Side-chain replacements in an antibody against a ketosteroid isomerase family protein

The target is a ketosteroid isomerase family protein from Alkalicoccobacillus gibsonii, possibly a single domain of it: MSNSELGITFIYPNNCGNSPKTVKLKELYQSLIAGNLDLLIESVDDEVLWTLIGDSQIKGKQNLIDKVESYSLEQIDSLVIKSIITHGKLGSVSGKFTLKEDTRDVHFSTTFLFSSVSSKSKIIEIDTYIIRGSV

The starting antibody Fv has these heavy (HC) and light (LC) variable domains, each numbered sequentially: VH: EVQLQQSGPELVKPGASVKMSCKASGYTFTSRLMHWVKQKPGQGLEWIGYIEPQYGNTKYNEKFKGKATLTSDKSSSTAYMELSSLTSEDSAVYYCARGRSLDYWGQGTLVTVSA VL: DIVMTQSPATLSVTPGDRVSLSCRASQSIRLSLHWYRQKSHESPRLLIKYVEFRQSGIPSRFSGSGSGSDFTLSINSVEPEDVGVYYCQNNNLKSITFGSGTKLEIK

Predicted structure:
Amino acid sequence: MSNSELGITFIYPNNCGNSPKTVKLKELYQSLIAGNLDLLIESVDDEVLWTLIGDSQIKGKQNLIDKVESYSLEQIDSLVIKSIITHGKLGSVSGKFTLKEDTRDVHFSTTFLFSSVSSKSKIIEIDTYIIRGSV
Amino acid sequence: EVQLQQSGPELVKPGASVKMSCKASGYTFTSRLMHWVKQKPGQGLEWIGYIEPQYGNTKYNEKFKGKATLTSDKSSSTAYMELSSLTSEDSAVYYCARGRSLDYWGQGTLVTVSA
Amino acid sequence: DIVMTQSPATLSVTPGDRVSLSCRASQSIRLSLHWYRQKSHESPRLLIKYVEFRQSGIPSRFSGSGSGSDFTLSINSVEPEDVGVYYCQNNNLKSITFGSGTKLEIK
């Protein structure tokens, strides 16, 4: 796969279906771990609201781009998507990732609200839950 | 505020090596890439490579493999570049610049290679 | 390697002029295009990232447009402090290349 050719392991379960929003969310994560922000930039609304639950709230596309750039996406060694669920305007992705030279998993769950049921709709709200592998 | 403070100018002889530093402040050092860029006098910009400071992973422009070595020290929030086997073609200003989009730049380190 | 071609090499203008700087990539880079300005004796400064997104503190007279392989930086009313060399950059982290620059100067 293209991400494995870049030295990044990407695993996607075969039971998530192939709806347009499901495919879009899979491709979004695949592009992000490859360090390519183009699909994210194209997919979010100018007025997107991104809530990092328990941390902060980011308003607007420019601020979202700046925040994503503040993360070292290049440090991701693997991404395992456990589930993608889509219904109507809603999508949910859960999984885990590992960082290069770090054996601890980072677990996440992200909920997406799309502007419409159309395959061309934009993401207008994102809620992200992150739990690092400490006990 | 974000600052990248580079080490001072270097006057070195052909065949020698030089190691320069880039000390970061005003942000979490390990959260962003650090790039290095060369600019010969009166000329444009040439990308050398980057380092991921958290784990030390590097990517180099093929032109600079064997010439440049990038390292970092998380405890001092400092990135380093060593240039080896210096020739007159290595005389330039060398910049560090942080982040995926090189959003902040150091002031540059002048290297002059003179016999 | 992706070659970034900038034109013109030098652009001489009067303050208040509207100007456009061209940058062309030898193959599609989609949105992975950034613009920098370097004033004399200074470090480069990021102006616009991902084609159109101005950095904080960059005046609204600067705008970017384009996609794929053809990109434009526009200054809708040039100010004397805008003199310097403007570089475009392809940056998809696999290939990072700068254009040769466009020197903007005041007549």

All structures and changes in binding described here are computational predictions, and none has been checked by measurement.

The first variant makes two replacements, R to W at HC position 32 in CDR-H1 and Q to E at HC position 54 in CDR-H2. In the starting design, HC R32 rests against the target's S70 and HC Q54 against its Q75. The variant comes out ahead in the prediction and becomes the baseline, with both replacements carried forward. HC W32 keeps the contact with S70 and also reaches the target's E69, while HC E54 stays against Q75. The broad tryptophan ring may cover this stretch of helix better than a flexible arginine, but since the two changes arrive together, neither can be given the credit.

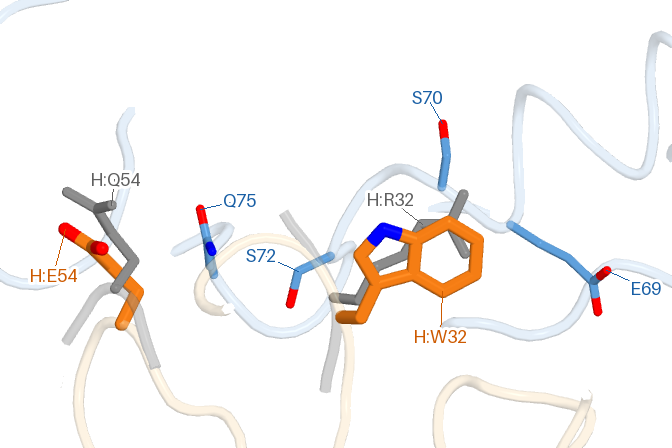
R to W at HC position 32 and Q to E at HC position 54, with old side chains in gray, new ones in orange, and target residues E69, S70, S72 and Q75 in blue. Each close-up shows one of several predicted models, with close polar atoms joined by dashes; a bond that most other predictions lack is treated as absent in the text.

Next comes L to M at LC position 93, in CDR-L3. In the baseline, this leucine lies against the target's A34, G35 and N36, where a helix gives way to a loop. The prediction puts the variant ahead, so LC M93 joins the baseline. The methionine only grazes the target's A34, G35 and E74, and these contacts do not explain the gain. An unbranched, flexible side chain might simply be easier to accommodate here.

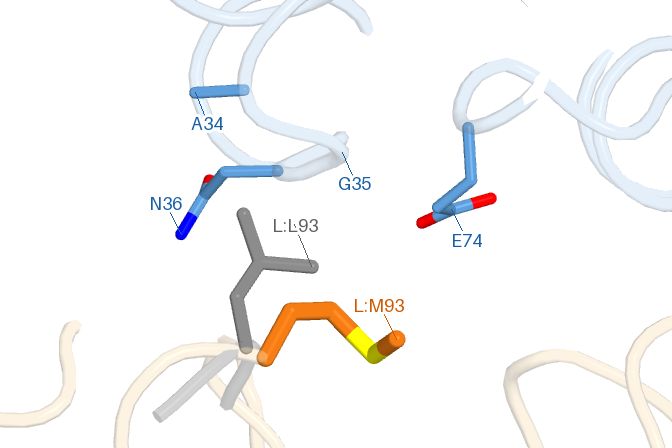
L to M at LC position 93, with target residues A34, G35, N36 and E74.

Another variant pairs Y to H at HC position 55, in CDR-H2, with K to Y at LC position 49, in the framework. HC Y55 touches the target's Q75, K100 and E101 and hydrogen bonds to the backbone of K100. LC K49 forms salt bridges with the target's D66 and E69. This pair lands far behind in the prediction, and the baseline stays. The antibody cannot be placed reliably on the target, so there are no new contacts to read. Histidine has less reach than tyrosine, and tyrosine lacks lysine's charge; either loss could be responsible.

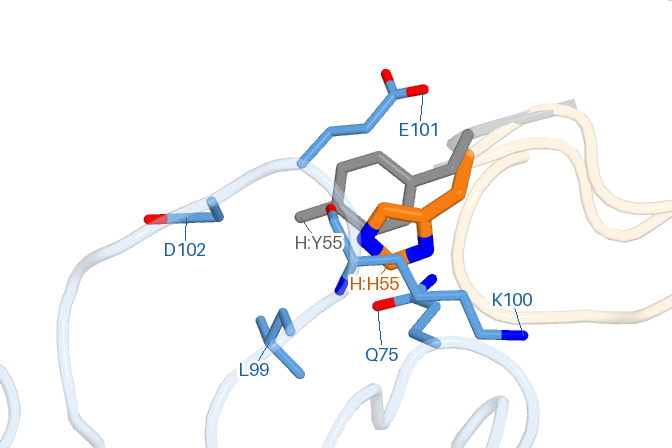
Y to H at HC position 55, overlaid on the baseline's pose, with target residues Q75, L99, K100, E101 and D102.

The following variant combines R to Y at HC position 100, in CDR-H3, with Y to W at LC position 50, in CDR-L2. HC R100 makes a salt bridge with the target's E74, hydrogen bonds to the backbone of G35 and leans on L37. LC Y50 nestles against the target's L37, I41 and I65 and hydrogen bonds to E69. In the prediction, the combination falls well behind the baseline. Its position on the target is uncertain. The HC replacement gives up a charge pair, and the LC replacement trades a hydroxyl for a bulkier ring, but this variant cannot separate their effects.

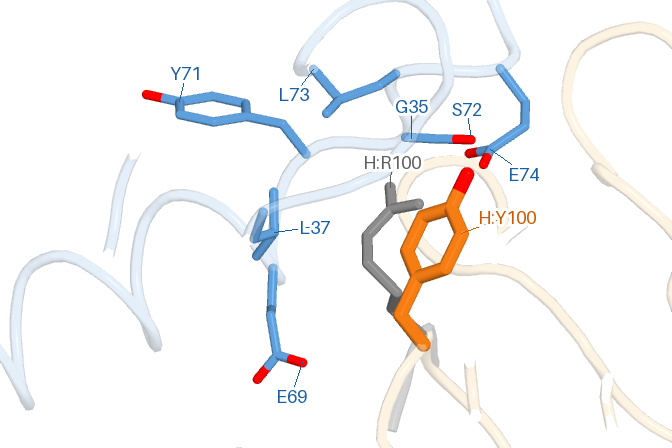
R to Y at HC position 100, overlaid on the baseline's pose, with target residues including G35, L37, E69 and E74.

E to T at HC position 52, in CDR-H2, is tried together with K to W at LC position 49. HC E52 sits against the target's E74 and Q75 and hydrogen bonds to Q75, while LC K49 is the lysine that pairs with D66 and E69. The result is far behind in the prediction, and neither replacement is kept. No dependable model of the complex emerges. Threonine may be too short to reach Q75, and tryptophan cannot form salt bridges. Both aromatic replacements of LC K49 fit the idea that this acidic patch favors a positive partner, though each comes with a second change.

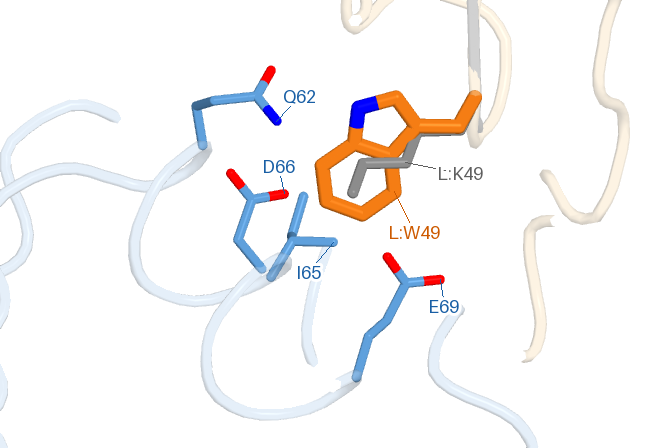
K to W at LC position 49, overlaid on the baseline's pose, with target residues Q62, I65, D66 and E69.

A single replacement follows, R to S at LC position 30 in CDR-L1. The baseline's arginine forms a salt bridge with the target's E42. With serine, the design comes out behind in the prediction by a wide margin and is set aside. LC S30 touches the target's D38 and hydrogen bonds to it, but the link to E42 is gone. A short, neutral side chain appears to be a poor substitute for a long, positive one on this acidic helix, even when it finds a new partner.

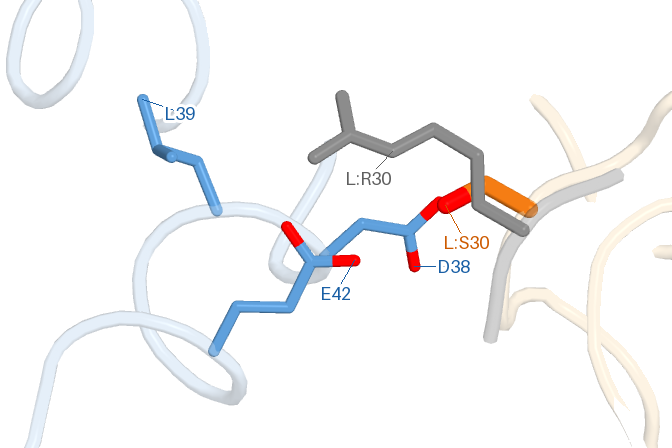
R to S at LC position 30, with target residues D38, L39 and E42.

The next variant has S to Y at LC position 32, in CDR-L1, and F to Q at LC position 53, in CDR-L2. LC S32 hydrogen bonds to the target's D38, and LC F53 lies across its I41, K61, Q62 and I65. The prediction leaves this variant far behind, with the baseline unchanged. How it would sit on the target is unresolved. Tyrosine may crowd a spot that suits serine, or polar glutamine may cover the target's isoleucines less well than a phenyl ring does.

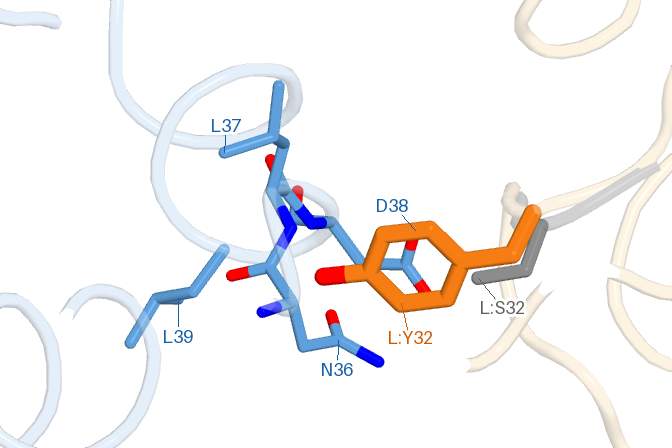
S to Y at LC position 32, overlaid on the baseline's pose, with target residues N36, L37, D38 and L39.

R to N at LC position 30 returns to the arginine that pairs with the target's E42. Asparagine comes out far behind in the prediction. This time the modelling gives no trustworthy arrangement of the complex. An amide can make hydrogen bonds, but asparagine, like serine, is short and uncharged, so the missing salt bridge is a plausible common cause.

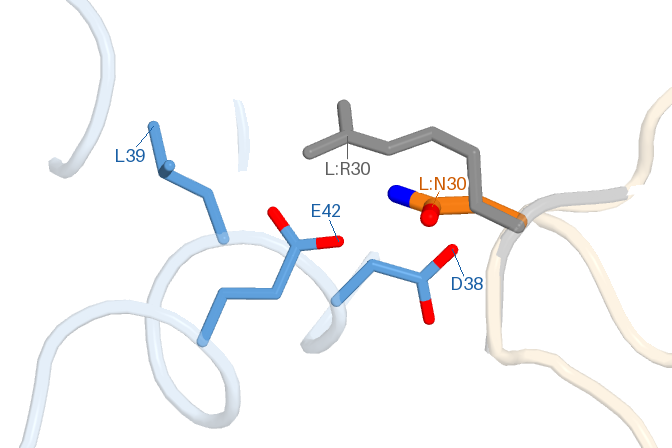
R to N at LC position 30, overlaid on the baseline's pose, with target residues D38, L39 and E42.

In CDR-H3, a variant makes the replacement S to K at HC position 101, where the serine hydrogen bonds to the target's E69. It ends up a long way behind in the prediction and is dropped. HC K101 does form a salt bridge with E69, but other contacts disappear: HC W32 no longer touches E69, HC E52 loses its hydrogen bond to the target's Q75, and HC E54 comes away from Q75. Making room for the longer side chain probably shifts the heavy chain. A new charge pair can cost more elsewhere than it brings locally.

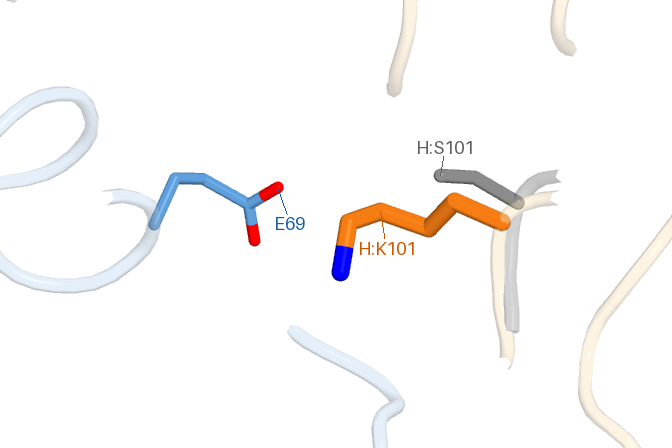
S to K at HC position 101 beside the target's E69, with the baseline antibody overlaid on the variant's pose.

S to Y at HC position 31, in CDR-H1, is then combined with Y to E at HC position 55. HC S31 makes a backbone-to-backbone hydrogen bond with the target's S72, and HC Y55 spans Q75, K100 and E101. The baseline holds, as the variant trails far behind in the prediction. HC Y31 keeps a backbone hydrogen bond to S72 and adds contact with Q75, and HC R100 now also rests against the target's G35. However, HC E52 loses its hold on Q75, and HC E55, though still touching K100, brings its negative charge close to the target's D77. That repulsion and the lost ring may be to blame, or the new tyrosine may displace HC E52.

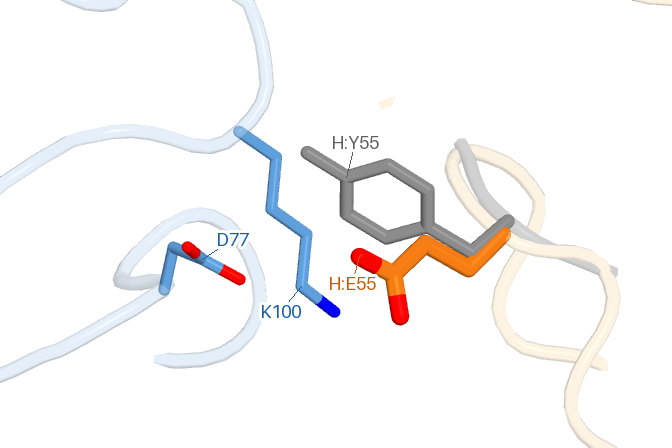
Y to E at HC position 55 with target residues D77 and K100, the baseline antibody overlaid on the variant's pose.

R to Y at HC position 100 is now tried alone, replacing the arginine that engages the target's G35, L37 and E74. The prediction places it far behind the baseline. Again the complex has no well-defined geometry. Tyrosine could plausibly lie against L37, but it cannot reproduce arginine's salt bridge and may not suit the backbone of G35. This replacement is enough for a large predicted loss by itself, which leaves the effect of its earlier partner, LC W50, unknown.

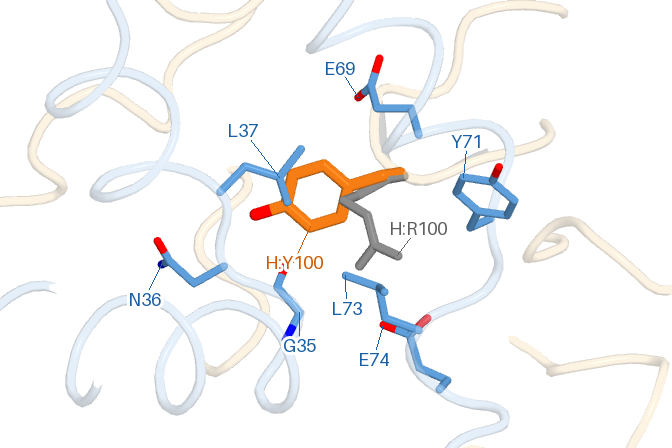
R to Y alone at HC position 100, overlaid on the baseline's pose, with target residues including G35, N36, L37 and E74.

Another variant makes the replacement K to Q at LC position 94, in CDR-L3, where the lysine has no consistent contact with the target. It comes out about level in the prediction, so the baseline keeps its lysine. LC Q94 touches the target's N-terminal M1, with no evident benefit. Removing a positive charge seems to matter little when that charge has no steady partner.

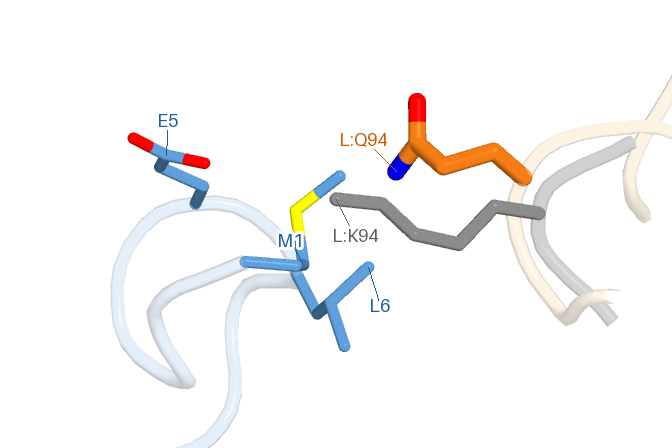
K to Q at LC position 94, with target residues M1, E5 and L6.

With R to H at LC position 30, the residue that forms the salt bridge to the target's E42 changes again. Histidine falls far behind in the prediction and is not kept. Its complex cannot be modelled with confidence. Histidine is shorter than arginine and mostly uncharged at neutral pH, so all three replacements here suggest a need for reach, positive charge or both.

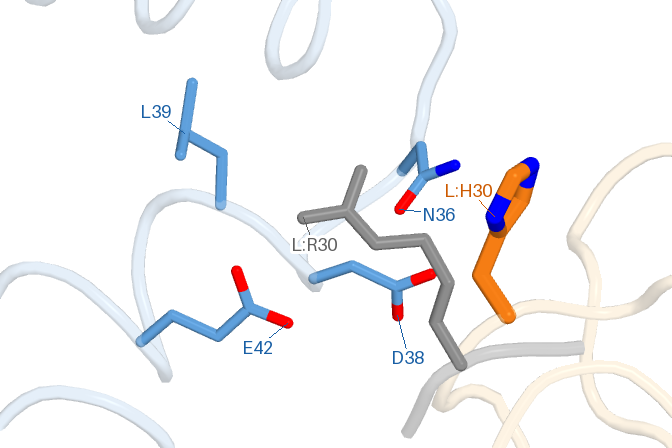
R to H at LC position 30, with target residues N36, D38, L39 and E42.

Two CDR-L1 neighbors change together in the next variant, L to R at LC position 31 and S to K at LC position 32. LC L31 rests on the target's I41 and E42, and LC S32 hydrogen bonds to D38. The variant comes out far behind in the prediction, leaving the baseline in place. No convincing binding arrangement is found. Although positive charges seem a natural match for D38 and E42, these long side chains may crowd the helix, repel each other and LC R30, or sacrifice the hydrophobic contact with I41.

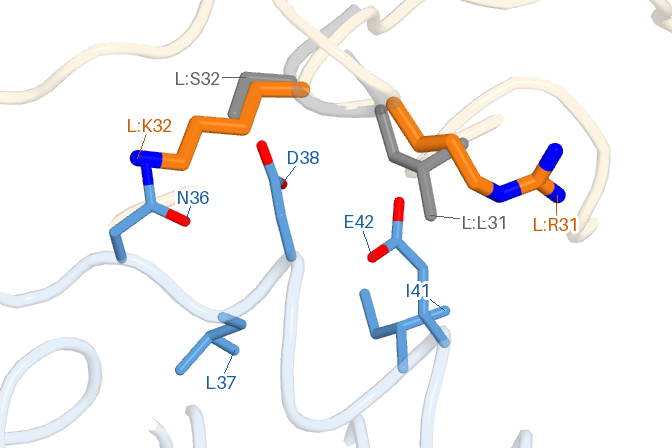
L to R at LC position 31 and S to K at LC position 32, overlaid on the baseline's pose, with target residues N36, L37, D38, I41 and E42.

The best design overall carries R to W at HC position 32, Q to E at HC position 54 and L to M at LC position 93. It comes out far ahead of the starting antibody in the prediction, and its modelled interface is moderately confident.

Its sequence is: VH: EVQLQQSGPELVKPGASVKMSCKASGYTFTSWLMHWVKQKPGQGLEWIGYIEPEYGNTKYNEKFKGKATLTSDKSSSTAYMELSSLTSEDSAVYYCARGRSLDYWGQGTLVTVSA VL: DIVMTQSPATLSVTPGDRVSLSCRASQSIRLSLHWYRQKSHESPRLLIKYVEFRQSGIPSRFSGSGSGSDFTLSINSVEPEDVGVYYCQNNNMKSITFGSGTKLEIK

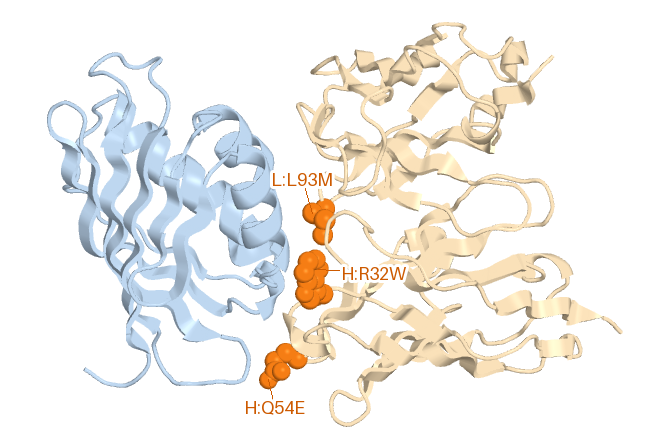
The whole final complex, with the target in pale blue, the antibody in pale orange and the side chains that differ from the start as orange spheres.

Against this target, the predictions favor long, positive side chains placed to meet particular acidic residues. The clearest cases are LC R30 with the target's E42 and HC R100 with its E74, since single replacements at either position bring large predicted losses. LC K49, facing D66 and E69, probably belongs with them. The target's hydrophobic patch of L37, I41 and I65 is covered in the model by LC L31, Y50 and F53, which argues for nonpolar or aromatic residues there, though none was replaced alone.

On the heavy chain, the favored design has the large ring of W32 over the target's E69 and S70, a backbone hydrogen bond from S31 to S72, and E52, E54 and Y55 gathered around Q75, with Y55 reaching on to the K100 loop. Small hydrogen-bonding residues appear to suit HC position 101 and, less certainly, LC position 32. At the edge, methionine is preferred to leucine at LC position 93, and LC position 94 tolerates glutamine. The predictions argue against removing established salt bridges, putting a negative charge near the target's D77, or swapping a small residue for a long, positive one merely because an acid is nearby.